Fitting a nanobody to a PepSY domain-containing protein

This site asks a binder to handle oily and charged surfaces at once. Helices and strands expose hydrophobic side chains, while the neighbouring loops are rich in acidic residues, and burying a charge without a partner is costly. The target is a PepSY domain-containing protein from Candidatus Lokiarchaeota, possibly a single domain of it, and the binder is a 125-residue nanobody. Every structure here, and every gain, loss or tie, is a computational estimate rather than a measurement.

Target sequence: MNESLNSLFSRWNELNAQIAQDLGSFDFESIKKIRKEQKQIENSIYDEVLLKAPQDIKQILPEECGEMEMGYEMSKNKFYFVMEAPDQDEEGPMILDAITIDSSGNVELIKDFEPPE

Starting nanobody: DVQLVESGGGSVQAGGSLRLSCAASGKRFLAHAAGWFRQAPGKEREGVAAGKRIFRGRYYADSVKGRFTVSLDNAENTVYLQMNSLKPEDTALYYCAAQSKLGDPFDEEEQFQYWGQGTQVTVSS

Predicted structure:
């Protein structure tokens, strides 16, 4: 299980680098192909989130991760699913929540998430 | 309504530098991803650089890597393209594009919902 998540995180990040290489050609067909694989990896990681999340987090999780922004923090070996916090005032700053999973399968919810620099 | 307004274009000699800016307006608009695209006469539009805000992903076309830097300034709600060591081949109309919703900007072209009118960059030899 831990090696499976580690492998998924590594492959996800590698595909990010491949997208950067393809940007110069503006080859959306190539980029779309890479994103298709990347989405499968994102769904696999999110399945582990749904499986391993504490019950109070699981109750509020979306069934799918499709509209979230994903990121990988190598130094912490932690994968992030970032979503807009619910029911925000339209005039205030945008508030983000993050769902994280580390390589050991520990799932956390971070309210009012501040992105790393 | 979100309006993207570009500035910083102009004429410069080869080897010179320009800094393009793209300001977004509107409440709660925060560009989660922004990019710069360019189109030279008689050519198809091409991606130049793109950035994600949250995890600082930065993506560059091979032709500009090492010379151009994209940055996103949350405090000023502004996107920049620093262009150094400019070449005549960089001559083009440069467009800013932004995605205000979360999601990967490369899933489909329509993920960039907002586009500027373009600013001309002309590099003379």
């Amino acid at each position: 299980m831990n090696e499976s998540l580690n492998s998924l995180f590594s492959r996800w990040n590698e595909l990010n680098a491949q997208i950067a290489q393809d940007l110069g050609s503006f080859d959306f067909e190539s980029i779309k192909k890479i994103r298709k694989e990347q989405k499968q990896i994102e769904n696999s990681i999110y399945d582990e989130v749904l499986l391993k999340a504490p019950q109070d987090i699981k109750q509020i999780l979306p069934e799918e991760c499709g509209e979230m922004e994903m990121g990988y923090e190598m130094s912490k070996n932690k994968f992030y699913f970032v979503m807009e916090a619910p029911d925000q005032d339209e005039e205030g700053p945008m508030i983000l929540d993050a769902i994280t999973i580390d390589s050991s399968g520990n799932v956390e919810l971070i309210k009012d998430f501040e992105p790393p620099e | 309504d979100v309006q993207l307004v570009e500035s910083g274009g102009g004429s410069v000699q080869a080897g010179g530098s320009l800094r393009l800016s793209c300001a977004a307006s509107g409440k709660r608009f925060l560009a989660h991803a922004a990019g710069w695209f360019r189109q030279a006469p008689g050519k198809e539009r091409e991606g130049v650089a793109a950035g994600k805000r949250i995890f600082r992903g930065r993506y560059y076309a091979d032709s500009v890597k090492g010379r151009f830097t994209v940055s996103l300034d949350n405090a000023e709600n502004t996107v920049y393209l620093q262009m150094n060591s400019l070449k005549p081949e960089d001559t083009a109309l440069y467009y800013c594009a932004a995605q205000s919703k979360l999601g990967d900007p490369f899933d489909e072209e329509e993920q960039f919902q907002y586009w500027g009118q373009g600013t001309q960059v002309t590099v003379s030899s």

Numbering runs sequentially along each chain, without an antibody scheme. Every swap is in the nanobody, and each step is compared with the working design, the best one so far.

Step 1 is Phe55→Tyr/Arg56→His, and predicted affinity falls sharply. In CDR2, Phe55 lies against the target's Met70, Gly71, Tyr80, Val82, Phe113 and Pro116, while Arg56 forms a salt bridge with its Glu117. The variant cannot be placed reliably. A hydroxyl may suit that oily pocket poorly, and histidine is mostly uncharged, but either swap could be responsible. The starting design stays.

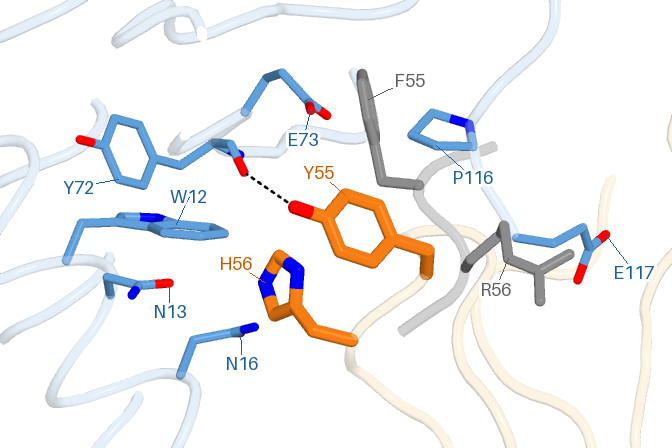
Phe55→Tyr/Arg56→His with the target's Trp12, Tyr72, Pro116 and Glu117, showing old side chains in gray, new ones in orange and target residues in blue. In every panel, a dashed line is a polar contact in that particular model; a bond that most other predictions lack is treated as absent in the text.

With Arg28→Tyr/Leu102→Pro/Glu109→Asp, step 2 underperforms in silico and is dropped. Arg28 in CDR1 hydrogen-bonds to the target's Gln88 and the backbone of Asp89 and Gly92, a network that tyrosine is ill equipped to copy. In CDR3, Leu102 rests on the target's Glu69, Met83 and Glu84, and Glu109 only grazes its Phe28. The variant's binding mode is uncertain, so the cause is too.

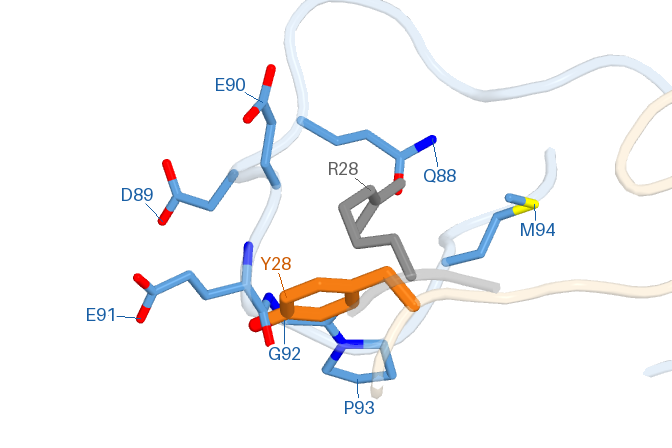
Arg28→Tyr laid onto the earlier pose, beside the target's Gln88 to Met94.

Step 3 brings Phe29→Ser/Asp107→Leu/Glu108→Leu, and the modelled interaction gets stronger. Position 107 in CDR3 trades a salt bridge with the target's Lys39 for contact with its Leu23, and position 108 goes from brushing the target's Phe28 to resting on it. Position 29 makes no lasting contact either way. Leucines plausibly suit this hydrophobic helical face better than acids, though the swaps are not tested separately. This becomes the working design.

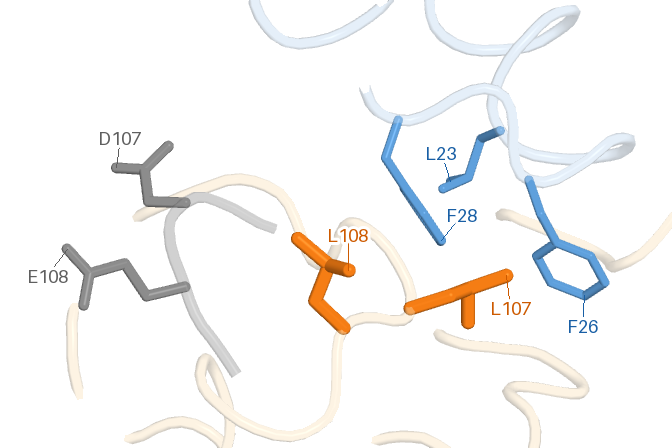
Asp107→Leu/Glu108→Leu with the target's Leu23, Phe26 and Phe28, the old binder laid onto the new pose.

Arg28→Ser/Tyr59→Thr/Leu107→Phe, in step 4, is predicted to destabilize the complex severely. Arg28 lies along the target's Gln88, Glu90 and Met94, whereas the short serine hardly reaches that loop. Thr59 keeps tyrosine's contact with the target's Leu23, but Phe107 only skims that residue, and framework Asp62 loses its backbone hydrogen bond to the target's Gly24. Both regions seem to loosen, and the variant is discarded.

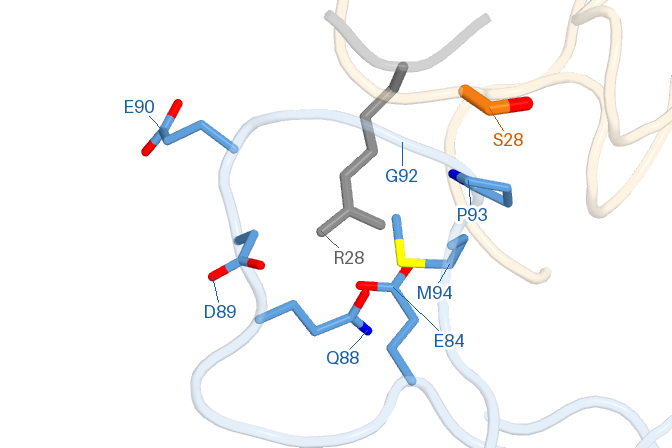
Arg28→Ser near the target's Gln88, Glu90, Gly92, Pro93 and Met94.

Step 5 tries Leu30→Arg in CDR1, and predicted affinity falls. The leucine has no stable contact at this stage, and arginine merely brushes the target's Met94 and Glu114, without a salt bridge. The nanobody's His32 and Leu102 actually gain contacts, so the interface offers no clear explanation. Leu30 stays.

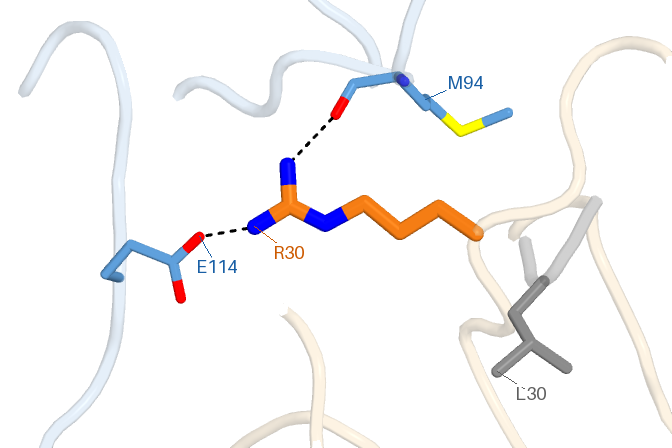
Leu30→Arg with the target's Met94 and Glu114.

Leu102→Asn/Pro105→Leu, step 6, outperforms the working design in silico and replaces it. Where Leu102 leans on the target's Glu69 and Met83, asparagine hydrogen-bonds to the backbone of its Met68. Pro105 scarcely meets the target's Leu23, but leucine reaches its Phe28 and Ile31. Either match could contribute: an amide for exposed backbone, or a larger hydrophobe for the helix.

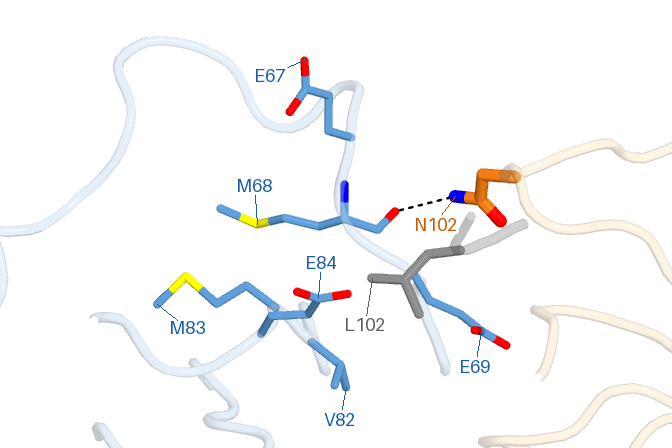
Leu102→Asn among the target's Glu67, Met68, Glu69 and Met83.

Step 7, Arg56→Gly/Asp104→Ser/Leu105→Ile, leaves predicted affinity about level. Glycine gives up Arg56's contact and backbone hydrogen bond with the target's Glu117. Ser104 replaces a salt bridge to the target's Arg35 with a hydrogen bond, and Ile105 keeps its Phe28 and Ile31 while adding Lys32. Neither lost charge looks essential, although gains could be masking losses. None of the swaps is kept.

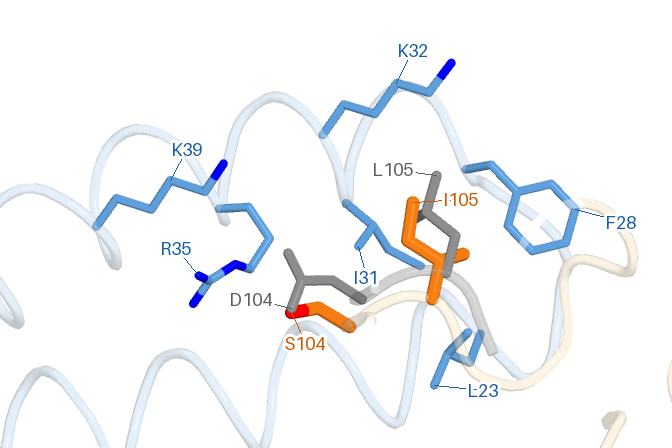
Leu105→Ile/Asp104→Ser with the target's Phe28, Ile31, Lys32 and Arg35.

In step 8, Ala31→Ile is predicted to stabilize the complex, and it is carried forward. Neither side chain at this CDR1 position holds on to the target. Nearby, however, Arg28 gains hydrogen bonds to the backbone of the target's Glu91 and Pro93, and Leu30 gains contact with its Glu84. The bulkier residue may help by shaping CDR1 from within.

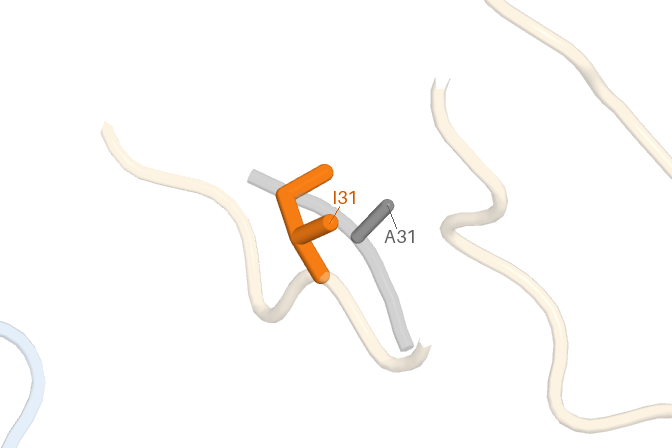
Ala31→Ile, with no target residue close enough to be drawn.

Step 9 makes Leu30→Glu/Asn102→Glu/Asp104→Thr, and the modelled interaction gets much weaker. Leu30 by now sits on the target's Glu84, Met94 and Leu96, Asn102 bonds to the backbone of its Glu67 and Met68, and Asp104 pairs with its Arg35. No dependable pose emerges for the variant, which is set aside. Two new carboxylates beside acidic target residues may well be repelled.

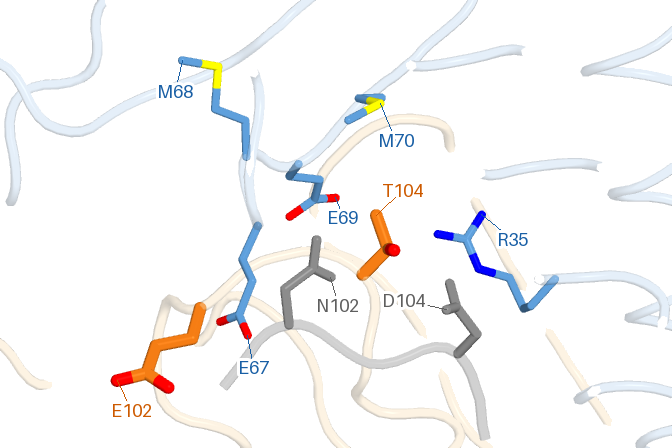
Asp104→Thr/Asn102→Glu laid onto the earlier pose, with the target's Arg35 and Glu67 to Met70.

For step 10, Tyr59→Thr/Leu107→Ile/Leu108→Glu, predicted affinity falls steeply. All three original residues face the target's helical side: Tyr59 on Ala20 and Leu23, Leu107 on Leu23 and Phe26, and Leu108 on Phe28. The new contacts cannot be trusted, but shrinking the tyrosine and returning an acid to this oily patch are both plausible costs. The working design stands.

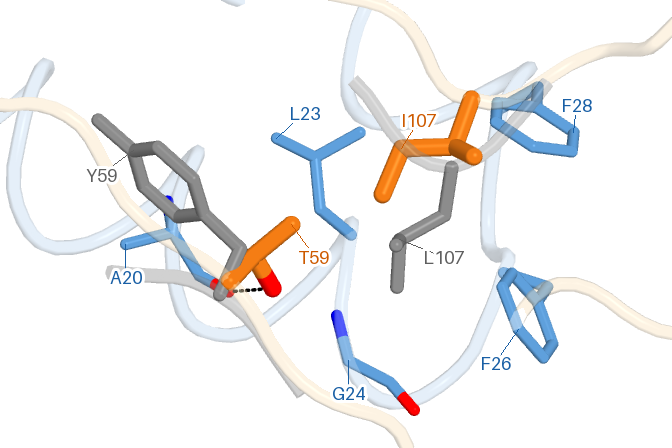
Leu107→Ile/Tyr59→Thr with the target's Ala20, Leu23, Phe26 and Phe28.

His32→Lys alone, step 11, underperforms in silico and is rejected. Histidine in CDR1 hydrogen-bonds to the target's Glu69, but lysine finds no steady partner despite its complementary charge. Leu30 also slips off the target's Glu84 and Leu96. Geometry appears to matter more than charge here.

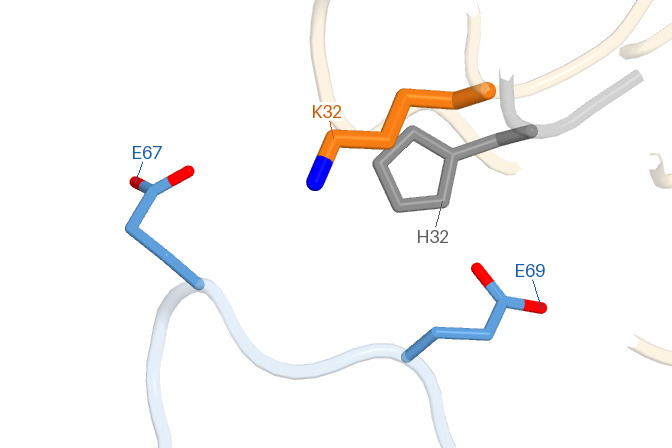
His32→Lys beside the target's Glu67 and Glu69.

Step 12 is Ser29→Pro, and the modelled interaction is essentially unchanged. Serine's faint contact with the target's Met94 disappears, along with some contacts made by Arg28, Leu30 and Ile54. This position seems tolerant, but with nothing gained, Ser29 remains.

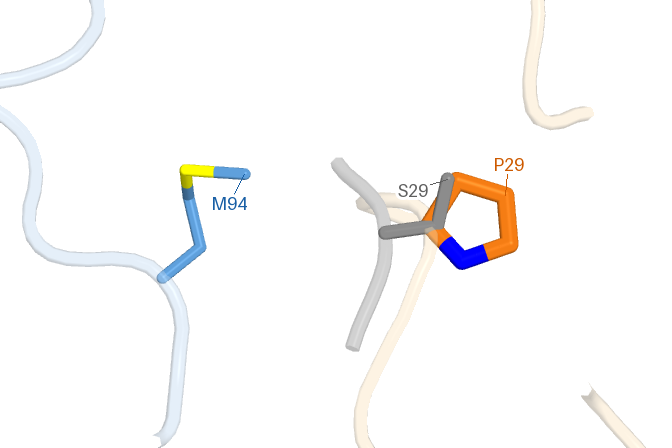
Ser29→Pro near the target's Met94.

Ile54→Tyr/Phe55→Tyr/Asn102→Leu, step 13, is predicted to destabilize the complex greatly. Ile54 fits against the target's Glu69, Val82, Leu96 and Pro115, next to Phe55 in its pocket. Two tyrosines may overfill that space, and a leucine side chain cannot make Asn102's hydrogen bonds. With no convincing pose, these remain guesses, and the swaps are dropped.

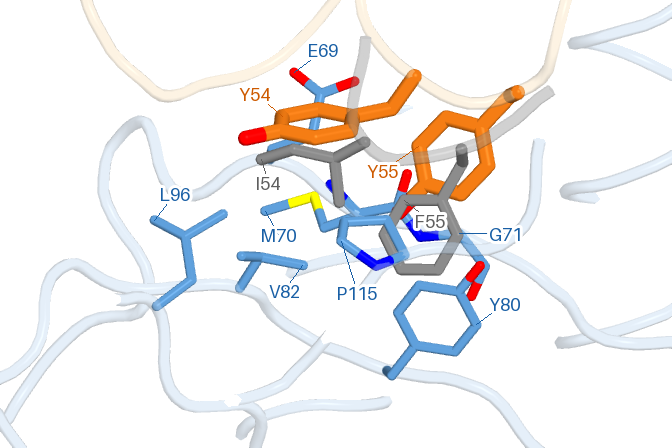
Phe55→Tyr/Ile54→Tyr with the target's Met70, Tyr80, Val82, Leu96 and Pro115.

Step 14 combines Lys52→Arg/Asp104→Val/Gln111→Glu, and predicted affinity rises. Lys52 in CDR2 hardly touches the target, while arginine forms a salt bridge with its Glu69 and a hydrogen bond to the backbone of Met70. Val104 loses the salt bridge to the target's Arg35 but still lies against it and adds Ile19. Position 111 stays clear of the interface. Arginine's reach and valine's hydrophobic surface may both help, and all three swaps enter the working design.

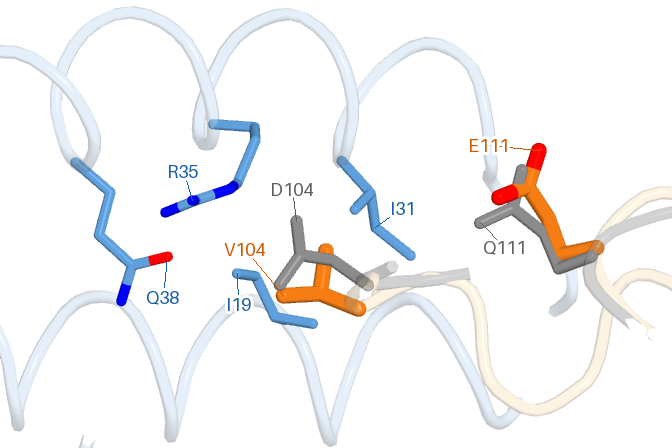
Asp104→Val/Gln111→Glu with the target's Ile19, Ile31, Arg35 and Gln38.

Step 15 applies His32→Lys to this background, and the modelled interaction gets weaker. The hydrogen bond to the target's Glu69 gives way to glancing contacts with Glu69 and Glu84, and Arg28 loses its bonds to the target's Gln88 and Asp89. As in step 11, the disturbance seems to spread along CDR1, so His32 stays.

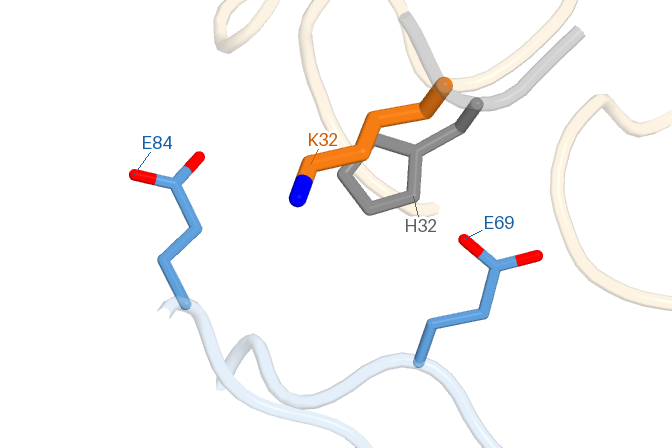
His32→Lys with the target's Glu69 and Glu84.

In step 16, His32→Lys/Ile54→Val/Arg58→Thr underperforms in silico and is not adopted. Lys32 again forfeits the hydrogen bond to the target's Glu69, and Arg28 loses the same contacts as in step 15. The shorter Val54 no longer reaches the target's Val82, while position 58 has no regular partner before or after. The lysine alone could account for the decline.

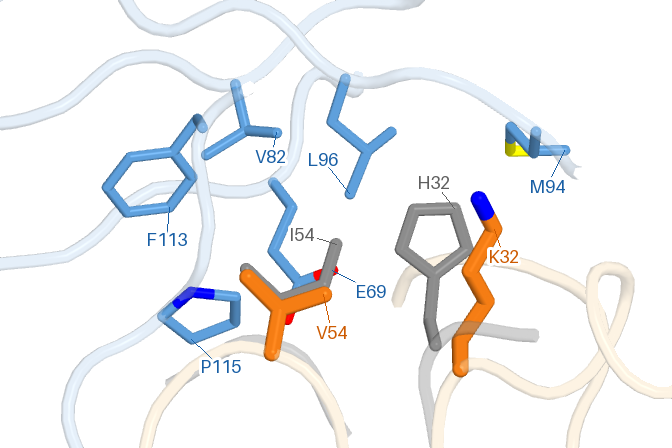
Ile54→Val/His32→Lys with the target's Glu69, Val82, Leu96 and Pro115.

The best design overall comes from step 14 and carries the swaps of steps 3, 6, 8 and 14. It far outperforms the starting nanobody in silico, with a confidently modelled interface.

Final nanobody: DVQLVESGGGSVQAGGSLRLSCAASGKRSLIHAAGWFRQAPGKEREGVAAGRRIFRGRYYADSVKGRFTVSLDNAENTVYLQMNSLKPEDTALYYCAAQSKNGVLFLLEEEFQYWGQGTQVTVSS

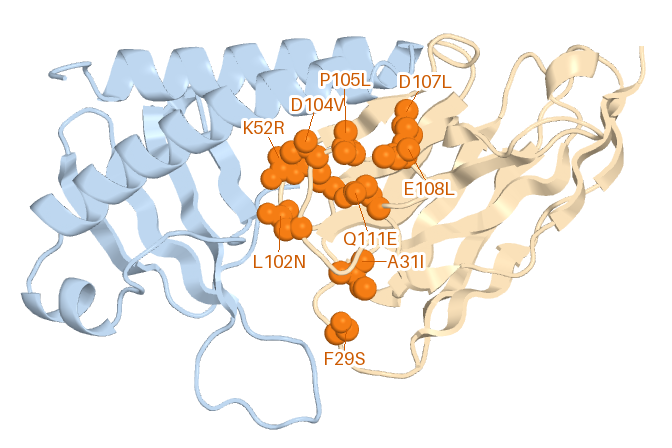
The whole final complex, with the target in pale blue, the binder in pale orange and side chains that differ from the start as orange spheres.

For this target, the predictions favor hydrophobic cover in two places. On the helical side, the nanobody's Tyr59, Val104, Leu105, Phe106, Leu107 and Leu108 lie over the patch around the target's Ile19, Leu23, Phe26, Phe28 and Ile31. On the strands, the nanobody's Ile54 and Phe55 fit around the target's Val82, with Leu30 on its Met94 and Leu96.

Along the acidic edges, the predictions favor well-placed hydrogen-bond donors: Arg28 for the target's loop from Gln88 to Pro93, His32 and Arg52 for its Glu69, and Asn102 for the backbone of its Glu67 and Met68. Isoleucine at nanobody position 31 appears to support CDR1 indirectly.

The clearest things to avoid are Lys32 and Arg30, since each lowers predicted affinity alone. Tyrosine at 54 or 55, threonine at 59, acids at 30, 102, 107 or 108, and replacing Arg28 also look unfavorable, although that evidence comes only from combined swaps.